A loop glutamate stood out at the binding site on this bacterial DUF6894 domain-containing protein: the starting antibody Fv met it with both a salt bridge and backbone hydrogen bonds. All structures and binding effects described here came from computation, and none was measured.

Target sequence: MPIFFIHSRRGGEIVRDVEGQELPGLEAAQAAATATVRELLADEIKHAKGPTLEAMIIADENGKELMTVRAKDILPEPLK

Starting design: VH: EVQLVESGGGLVKPGGSLKLSCAASGFDFSKYGMSWVRQTPEKRLEWVAMIRRNGGRTYYPDSVKGRFTISRDNAKNTLYLQMSSLRSEDTAMYYCARVFSFRGLDYWGQGTLVTVSA VL: DIQMTQSPASQSASLGESVTITCLASQTIDLSLAWYQQKPGKSPQLLIYAASMLRDGVPSRFSGSGSGTKFSFKISSLQAEDFVSYYCQQYWSPPTTFGGGTKLEIK

Co-folded model of the target and the binder:
Amino acid sequence: MPIFFIHSRRGGEIVRDVEGQELPGLEAAQAAATATVRELLADEIKHAKGPTLEAMIIADENGKELMTVRAKDILPEPLK
Amino acid sequence: EVQLVESGGGLVKPGGSLKLSCAASGFDFSKYGMSWVRQTPEKRLEWVAMIRRNGGRTYYPDSVKGRFTISRDNAKNTLYLQMSSLRSEDTAMYYCARVFSFRGLDYWGQGTLVTVSA
Amino acid sequence: DIQMTQSPASQSASLGESVTITCLASQTIDLSLAWYQQKPGKSPQLLIYAASMLRDGVPSRFSGSGSGTKFSFKISSLQAEDFVSYYCQQYWSPPTTFGGGTKLEIK
């Protein structure tokens, strides 16, 4: 099962996923990234500090970026 | 309600072995990576092992590589640290901690003391 | 390995003052940094992740800033319970190393 790393970007800077997850494919990695966006944005609303979450970056084991999930694309229109 | 409870610490002679356990409750253990972190008598914190949520990959610093083995049993909600070839510098409080991606170690146990002396 | 240099090792201050603790990384770690508080006889507790994001329930007098190689942790309007130990930790790459710690003491 391939390994995906789901990093986040805030203020143009990276918060790395050092653990990684074994997932059946890129669709599963995208679903995991989407769920993480929702979790992090909920936390951000409660605390409102620091640079806002911009995106999750899905990478492979070699660091190749496979997909970007933008936080704007997950938020409902009034919160964008 | 997240709880992590370490056990298995004690006094052991140099060259000896010891196996630590960490019982997890209050969360879905299988969805989180886990880590062991030790605190020396000088109060320094040192990460000593990490294991992915599925148990597929483990990570160690050079100071313990080849001597320590992290493992988990997701059916029993238990994390383990097998320590061998123990040295006096391995004397520390050993904490079990939950890895939360992008957030560090968000929950820690109370620790179990390992003392290595002649 | 990424080395984290935390300063000062100890700091004295009075109630109501502000203090700043610094961590320097030996290479860039972008925002992959956490701050922990440790009370005597207790395990560390996560206060700040992603360099500046407060964990739920952490008082707003705590803040973090910085990116890349230089990070700051600030406590404004010190309360009695804040005179304990603090640690940074990088999460850029394994081994995920800690700073040496800062003991904050009441004057």

Numbering runs sequentially along each chain and follows no antibody scheme. Binder residues are marked VH or VL, and unmarked residues belong to the target.

That glutamate, E19, faced CDR-H1 and CDR-H2. CDR-H3 lay between the target's strands and the helical stretch carrying T36, E39 and D43, while CDR-L1 and CDR-L3 ran along the strand from E13 to R16. A script chose the mutations, and each candidate was built on and compared with the current lead, initially the starting design.

The first candidate combined VH Y59N, VH R103H and VL W92Y. VH Y59 had only grazed E19, VH R103 had formed a salt bridge with D43, and VL W92 had packed against I14 and R16, with a backbone hydrogen bond to R16. Predicted binding was greatly reduced. No reliable pose emerged, so the new contacts were unknown. Losing both a charge pair and some aromatic surface may have been too much, but the blame could not be divided.

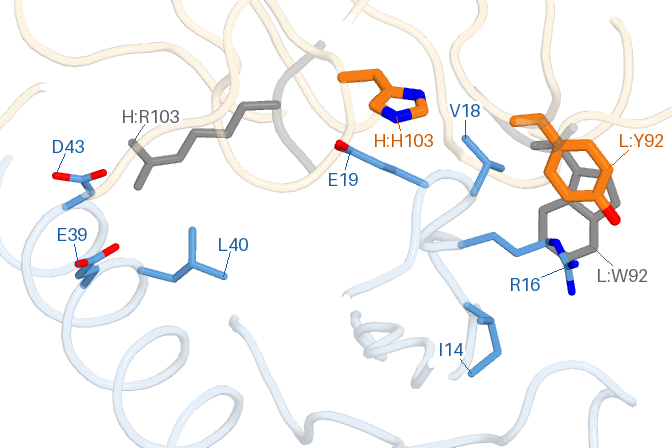
VL W92Y and VH R103H near target I14, R16 and D43, with old side chains in gray, new ones in orange and target residues in blue. These views use one predicted model apiece and draw its polar contacts as dashes; the text counts only contacts that most of the models share.

VL W92D changed only the CDR-L3 tryptophan that lay against I14 and R16. This candidate was expected to be a weaker binder, and its placement on the target was uncertain. Aspartate might in principle pair with R16, but it probably could not replace a broad ring covering isoleucine and the aliphatic part of arginine.

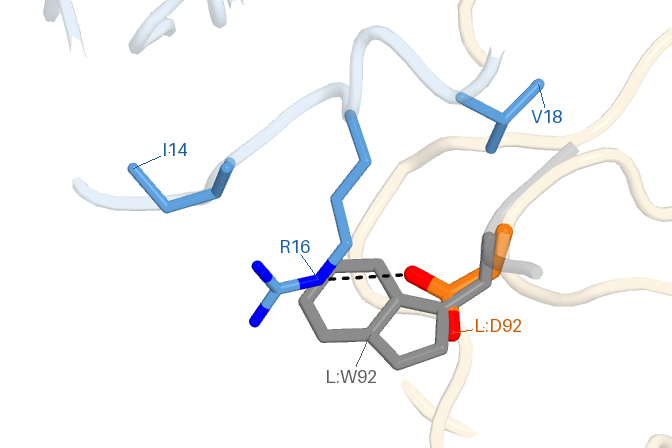
VL W92D with target I14, R16 and V18.

In CDR-L2, VL L54N replaced a leucine that merely brushed H47 and K49. Predicted binding was essentially unchanged, and the current lead stayed. Asparagine was just as peripheral, which suggested that this position contributed little. Elsewhere, VH F102 lost its packing on V15.

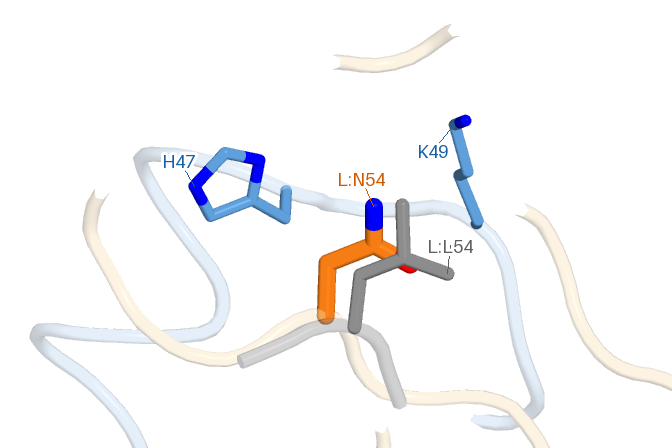
VL L54N beside target H47 and K49.

Next came VL I29V, VL Y49Q and VL R55M together. VL I29 and VL R55 had hardly reached I14 and H47, respectively, whereas the framework residue VL Y49 had hydrogen-bonded to D43. The set was expected to hurt badly. It gave no trustworthy pose. The tyrosine was the natural suspect, having the only substantial contact, although the other mutations could have disturbed their loops.

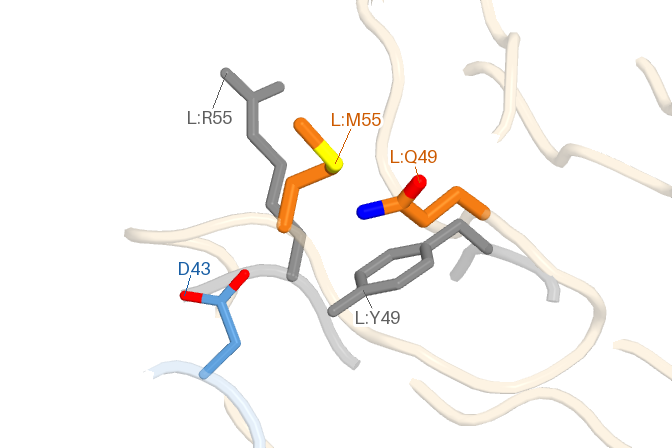
VL Y49Q and VL R55M, shown with target D43.

VL S32Y altered a CDR-L1 serine that hydrogen-bonded to the backbone of R16. The result was far inferior by the score, and the complex could not be modelled with confidence. A residue so close to the target's main chain likely had no room for a ring, and tyrosine's hydroxyl would sit too far out to make the same bond.

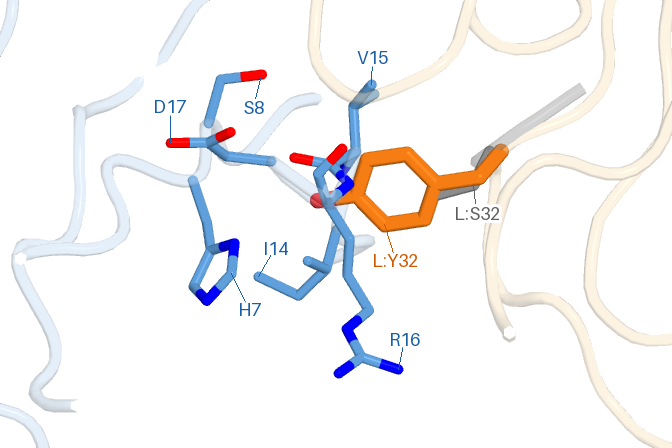
VL S32Y, laid onto the earlier design's pose, with target I14, V15, R16 and D17.

VH G56A added a methyl group to a CDR-H2 glycine at the fringe of E22. It was expected neither to help nor to hurt, and was not kept. Alanine remained at the fringe, apparently with nothing to engage. Some packing by VH M50 on V18 and by VH F102 on V15 and R16 disappeared without evident cost.

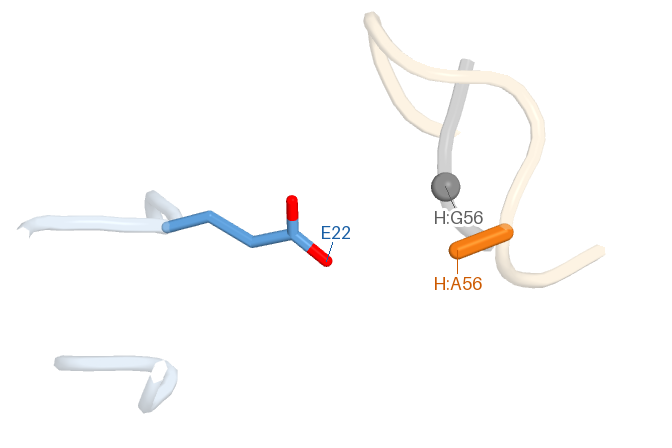
VH G56A near target E22.

With VL Y49R, the tyrosine bonded to D43 was changed on its own. A much weaker binder was expected. No dependable pose was found, even though arginine could in theory pair with the acid. The ring's shape may have mattered more than charge, and the nearby R10 may have repelled another cation.

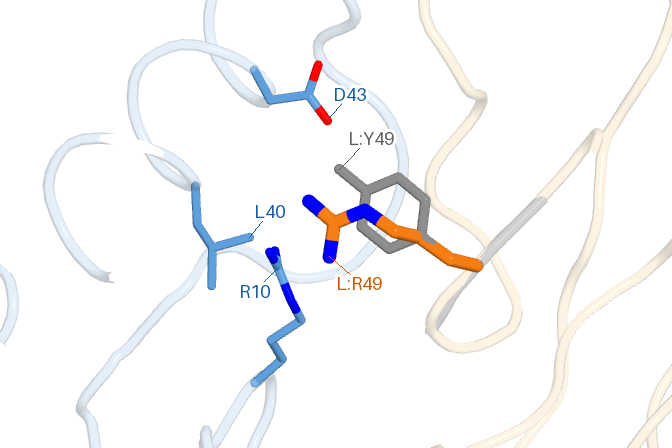
VL Y49R, placed on the earlier design's pose, with target R10, L40 and D43.

VH R103S removed the CDR-H3 arginine that formed a salt bridge with D43. Predicted binding stayed about level, so the current lead was retained. Serine made only glancing contact with V15, and packing by VH F100 on E39 and VH F102 on V15 and R16 also lapsed. The salt bridge seemed dispensable, perhaps because such pairs often gain little over being solvated by water.

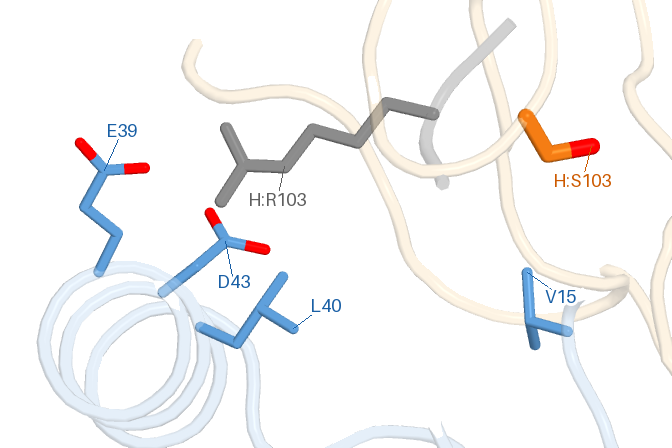
VH R103S with target V15, E39, L40 and D43.

VL S32L returned to the serine that bonded to the R16 backbone. Predicted binding fell steeply, with no credible pose to inspect. Leucine is bulkier than serine and has no hydroxyl. Together with the tyrosine result, this pointed to a need for a small polar side chain, though size and hydrogen bonding were not tested separately.

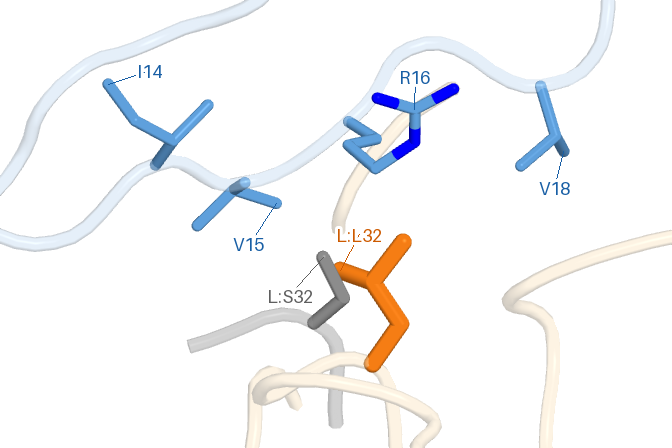
VL S32L with target I14, V15, R16 and V18.

VH F102H changed the CDR-H3 ring that packed among I6, H7, V15, R16, D17, T36 and M56. This candidate was expected to be a much stronger binder and became the current lead. Histidine hydrogen-bonded to the backbone of I6 and packed on H7, T36, L40 and M56. The likely advantage was a ring that could occupy the recess between strand and helix while also satisfying a main-chain polar group, which phenylalanine cannot do. Around it, VH S101 gained contact with D17, VL M53 reached G50, VL A50 left V15, and VL Y49 switched its hydrogen bond from D43 to E44.

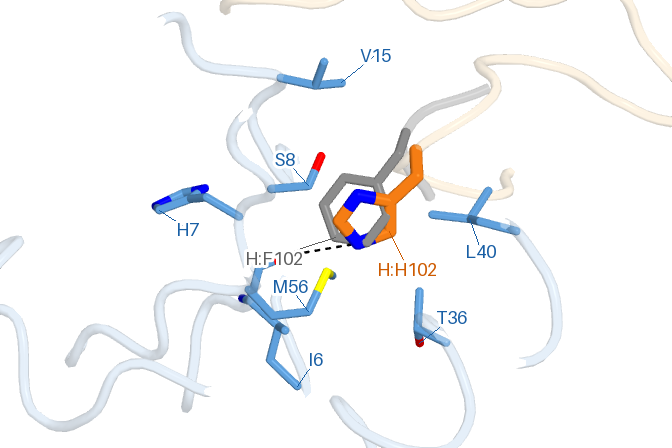
VH F102H among target I6, H7, T36, L40 and M56.

VL L31W enlarged a CDR-L1 leucine that packed on R10, E13 and V15 and shared a backbone-to-backbone hydrogen bond with I14. The mutation was expected to hurt severely. The model settled on no convincing pose. Tryptophan was plausibly too large for the space, and could have pushed the paired backbones apart.

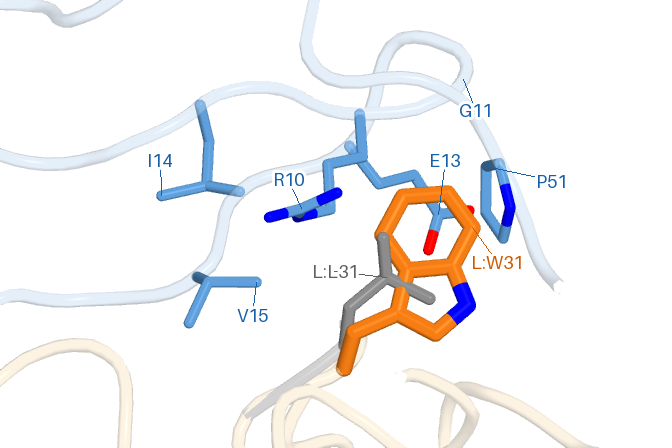
VL L31W with target R10, E13, I14 and V15.

In CDR-H2, VH N54S shortened an asparagine that both packed on E22 and hydrogen-bonded to it. Predicted binding improved, and this candidate took over as the current lead. Serine kept the hydrogen bond without the packing, and VH H102 gained a bond to S8. A compact donor may have suited the glutamate better, although the local contacts alone did not explain the gain.

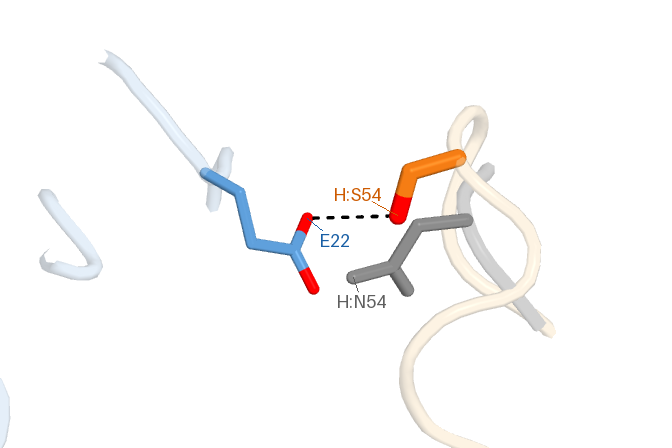
VH N54S beside target E22.

VH G56N revisited the glycine on the outskirts of E22. By the score it was neither superior nor inferior, and the glycine stayed. Asparagine scarcely met E22 despite its hydrogen-bonding amide, while VL P94 lost packing on V18. As with alanine, the position appeared too peripheral to matter.

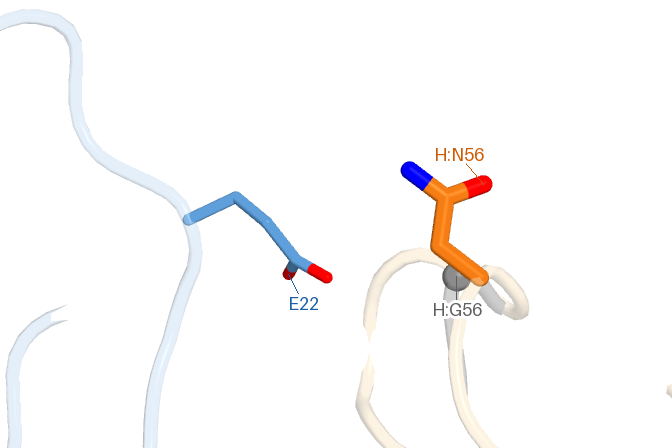
VH G56N near target E22.

VL Y49E put an acid in place of the tyrosine, which by now packed on E44 and hydrogen-bonded to it. Predicted binding was sharply reduced. Glutamate held no stable contact with the target. VH F100 lost E39 and L40, and VH R53 lost a hydrogen bond to Q21, while new packing appeared on V15 and H47. Repulsion from E44 may have contributed, but since arginine had also fared badly, loss of the tyrosine itself was the simpler explanation.

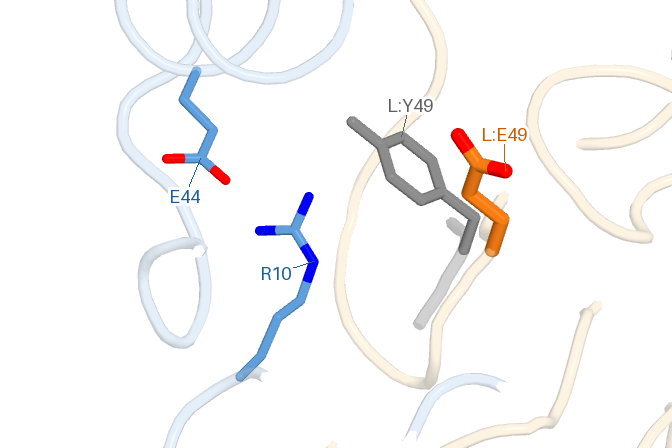
VL Y49E with target R10 and E44.

Another candidate carried VH S54N, VH F100H and VH H102Y. VH S54 had hydrogen-bonded to E22, VH F100 had packed on E39 and L40, and VH H102 had filled the recess, bonding to S8 and the I6 backbone. The combination was inferior by the score and was dropped. VH N54 bonded to and packed on E22, and VH H100 bonded to E39, but VH Y102 retained only packing on L40. VL Y49 lost E44, and VH R52 lost a salt bridge to E22. Tyrosine probably fitted the recess poorly, though undoing the favorable serine mutation could also account for the decline.

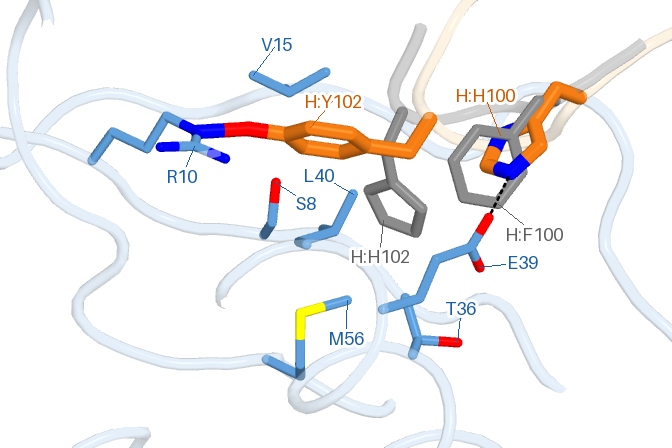
VH H102Y and VH F100H with target S8, T36, E39, L40 and M56.

VH R52N, VH F100H and VL M53Q were then made together. VH R52 had packed on I3 and E19, bonded to the E19 backbone and formed a salt bridge with E22. VH F100 had rested on E39 and L40, and VL M53 on R10 and E44. The candidate was expected to be a stronger binder, making it the current lead. VH N52 packed on E19 and hydrogen-bonded to E22, and VH H100 bonded to E39. VL Q53 kept the packing on E44 and added hydrogen bonds to the backbones of K49 and P51. VH R57 picked up I3, while the bonds from VH S101 to D17 and VH H102 to S8 were lost. Matching polar side chains to acids and loop backbone plausibly helped, but no single mutation could be credited.

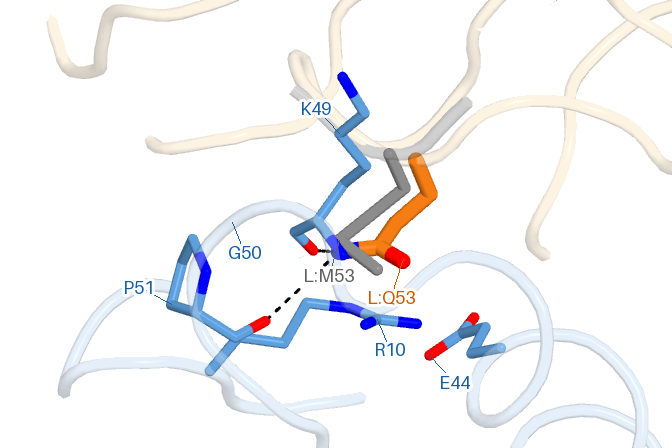
VL M53Q with target R10, E44, K49, G50 and P51.

That candidate was the best overall, carrying VH R52N, VH N54S, VH F100H, VH F102H and VL M53Q. It was far superior to the starting design by the score, and its interface was modelled with confidence.

Final design: VH: EVQLVESGGGLVKPGGSLKLSCAASGFDFSKYGMSWVRQTPEKRLEWVAMINRSGGRTYYPDSVKGRFTISRDNAKNTLYLQMSSLRSEDTAMYYCARVHSHRGLDYWGQGTLVTVSA VL: DIQMTQSPASQSASLGESVTITCLASQTIDLSLAWYQQKPGKSPQLLIYAASQLRDGVPSRFSGSGSGTKFSFKISSLQAEDFVSYYCQQYWSPPTTFGGGTKLEIK

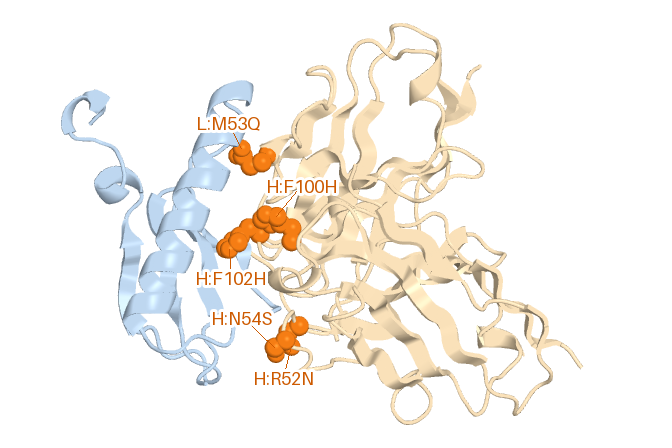
The whole final complex, with the target in pale blue, the binder in pale orange and side chains that differ from the start as orange spheres.

For this target, the predictions favored a compact, hydrogen-bonding ring in the recess by I6, H7, T36 and L40, with histidine at VH 102 giving the largest gain from a single mutation. Along the E13 to R16 strand, they favored keeping the backbone hydrogen bonds, with a small serine at VL 32, a medium-sized leucine at VL 31 and a broad tryptophan at VL 92. Tyrosine was preferred at VL 49, facing the acidic helix.

E19 stayed anchored by VH G33 and VH R53, neither of which was varied, and E22 was well served by serine at VH 54. Asparagine at VH 52, histidine at VH 100 and glutamine at VL 53 were supported only as a group. The mutations tried at VH 56 and VL 54 made little predicted difference, as did giving up the VH R103 salt bridge. The predictions argued against added bulk at VL 31 or VL 32, and against trading the aromatic rings at VL 49 or VL 92 for charges, even where an opposite charge lay nearby.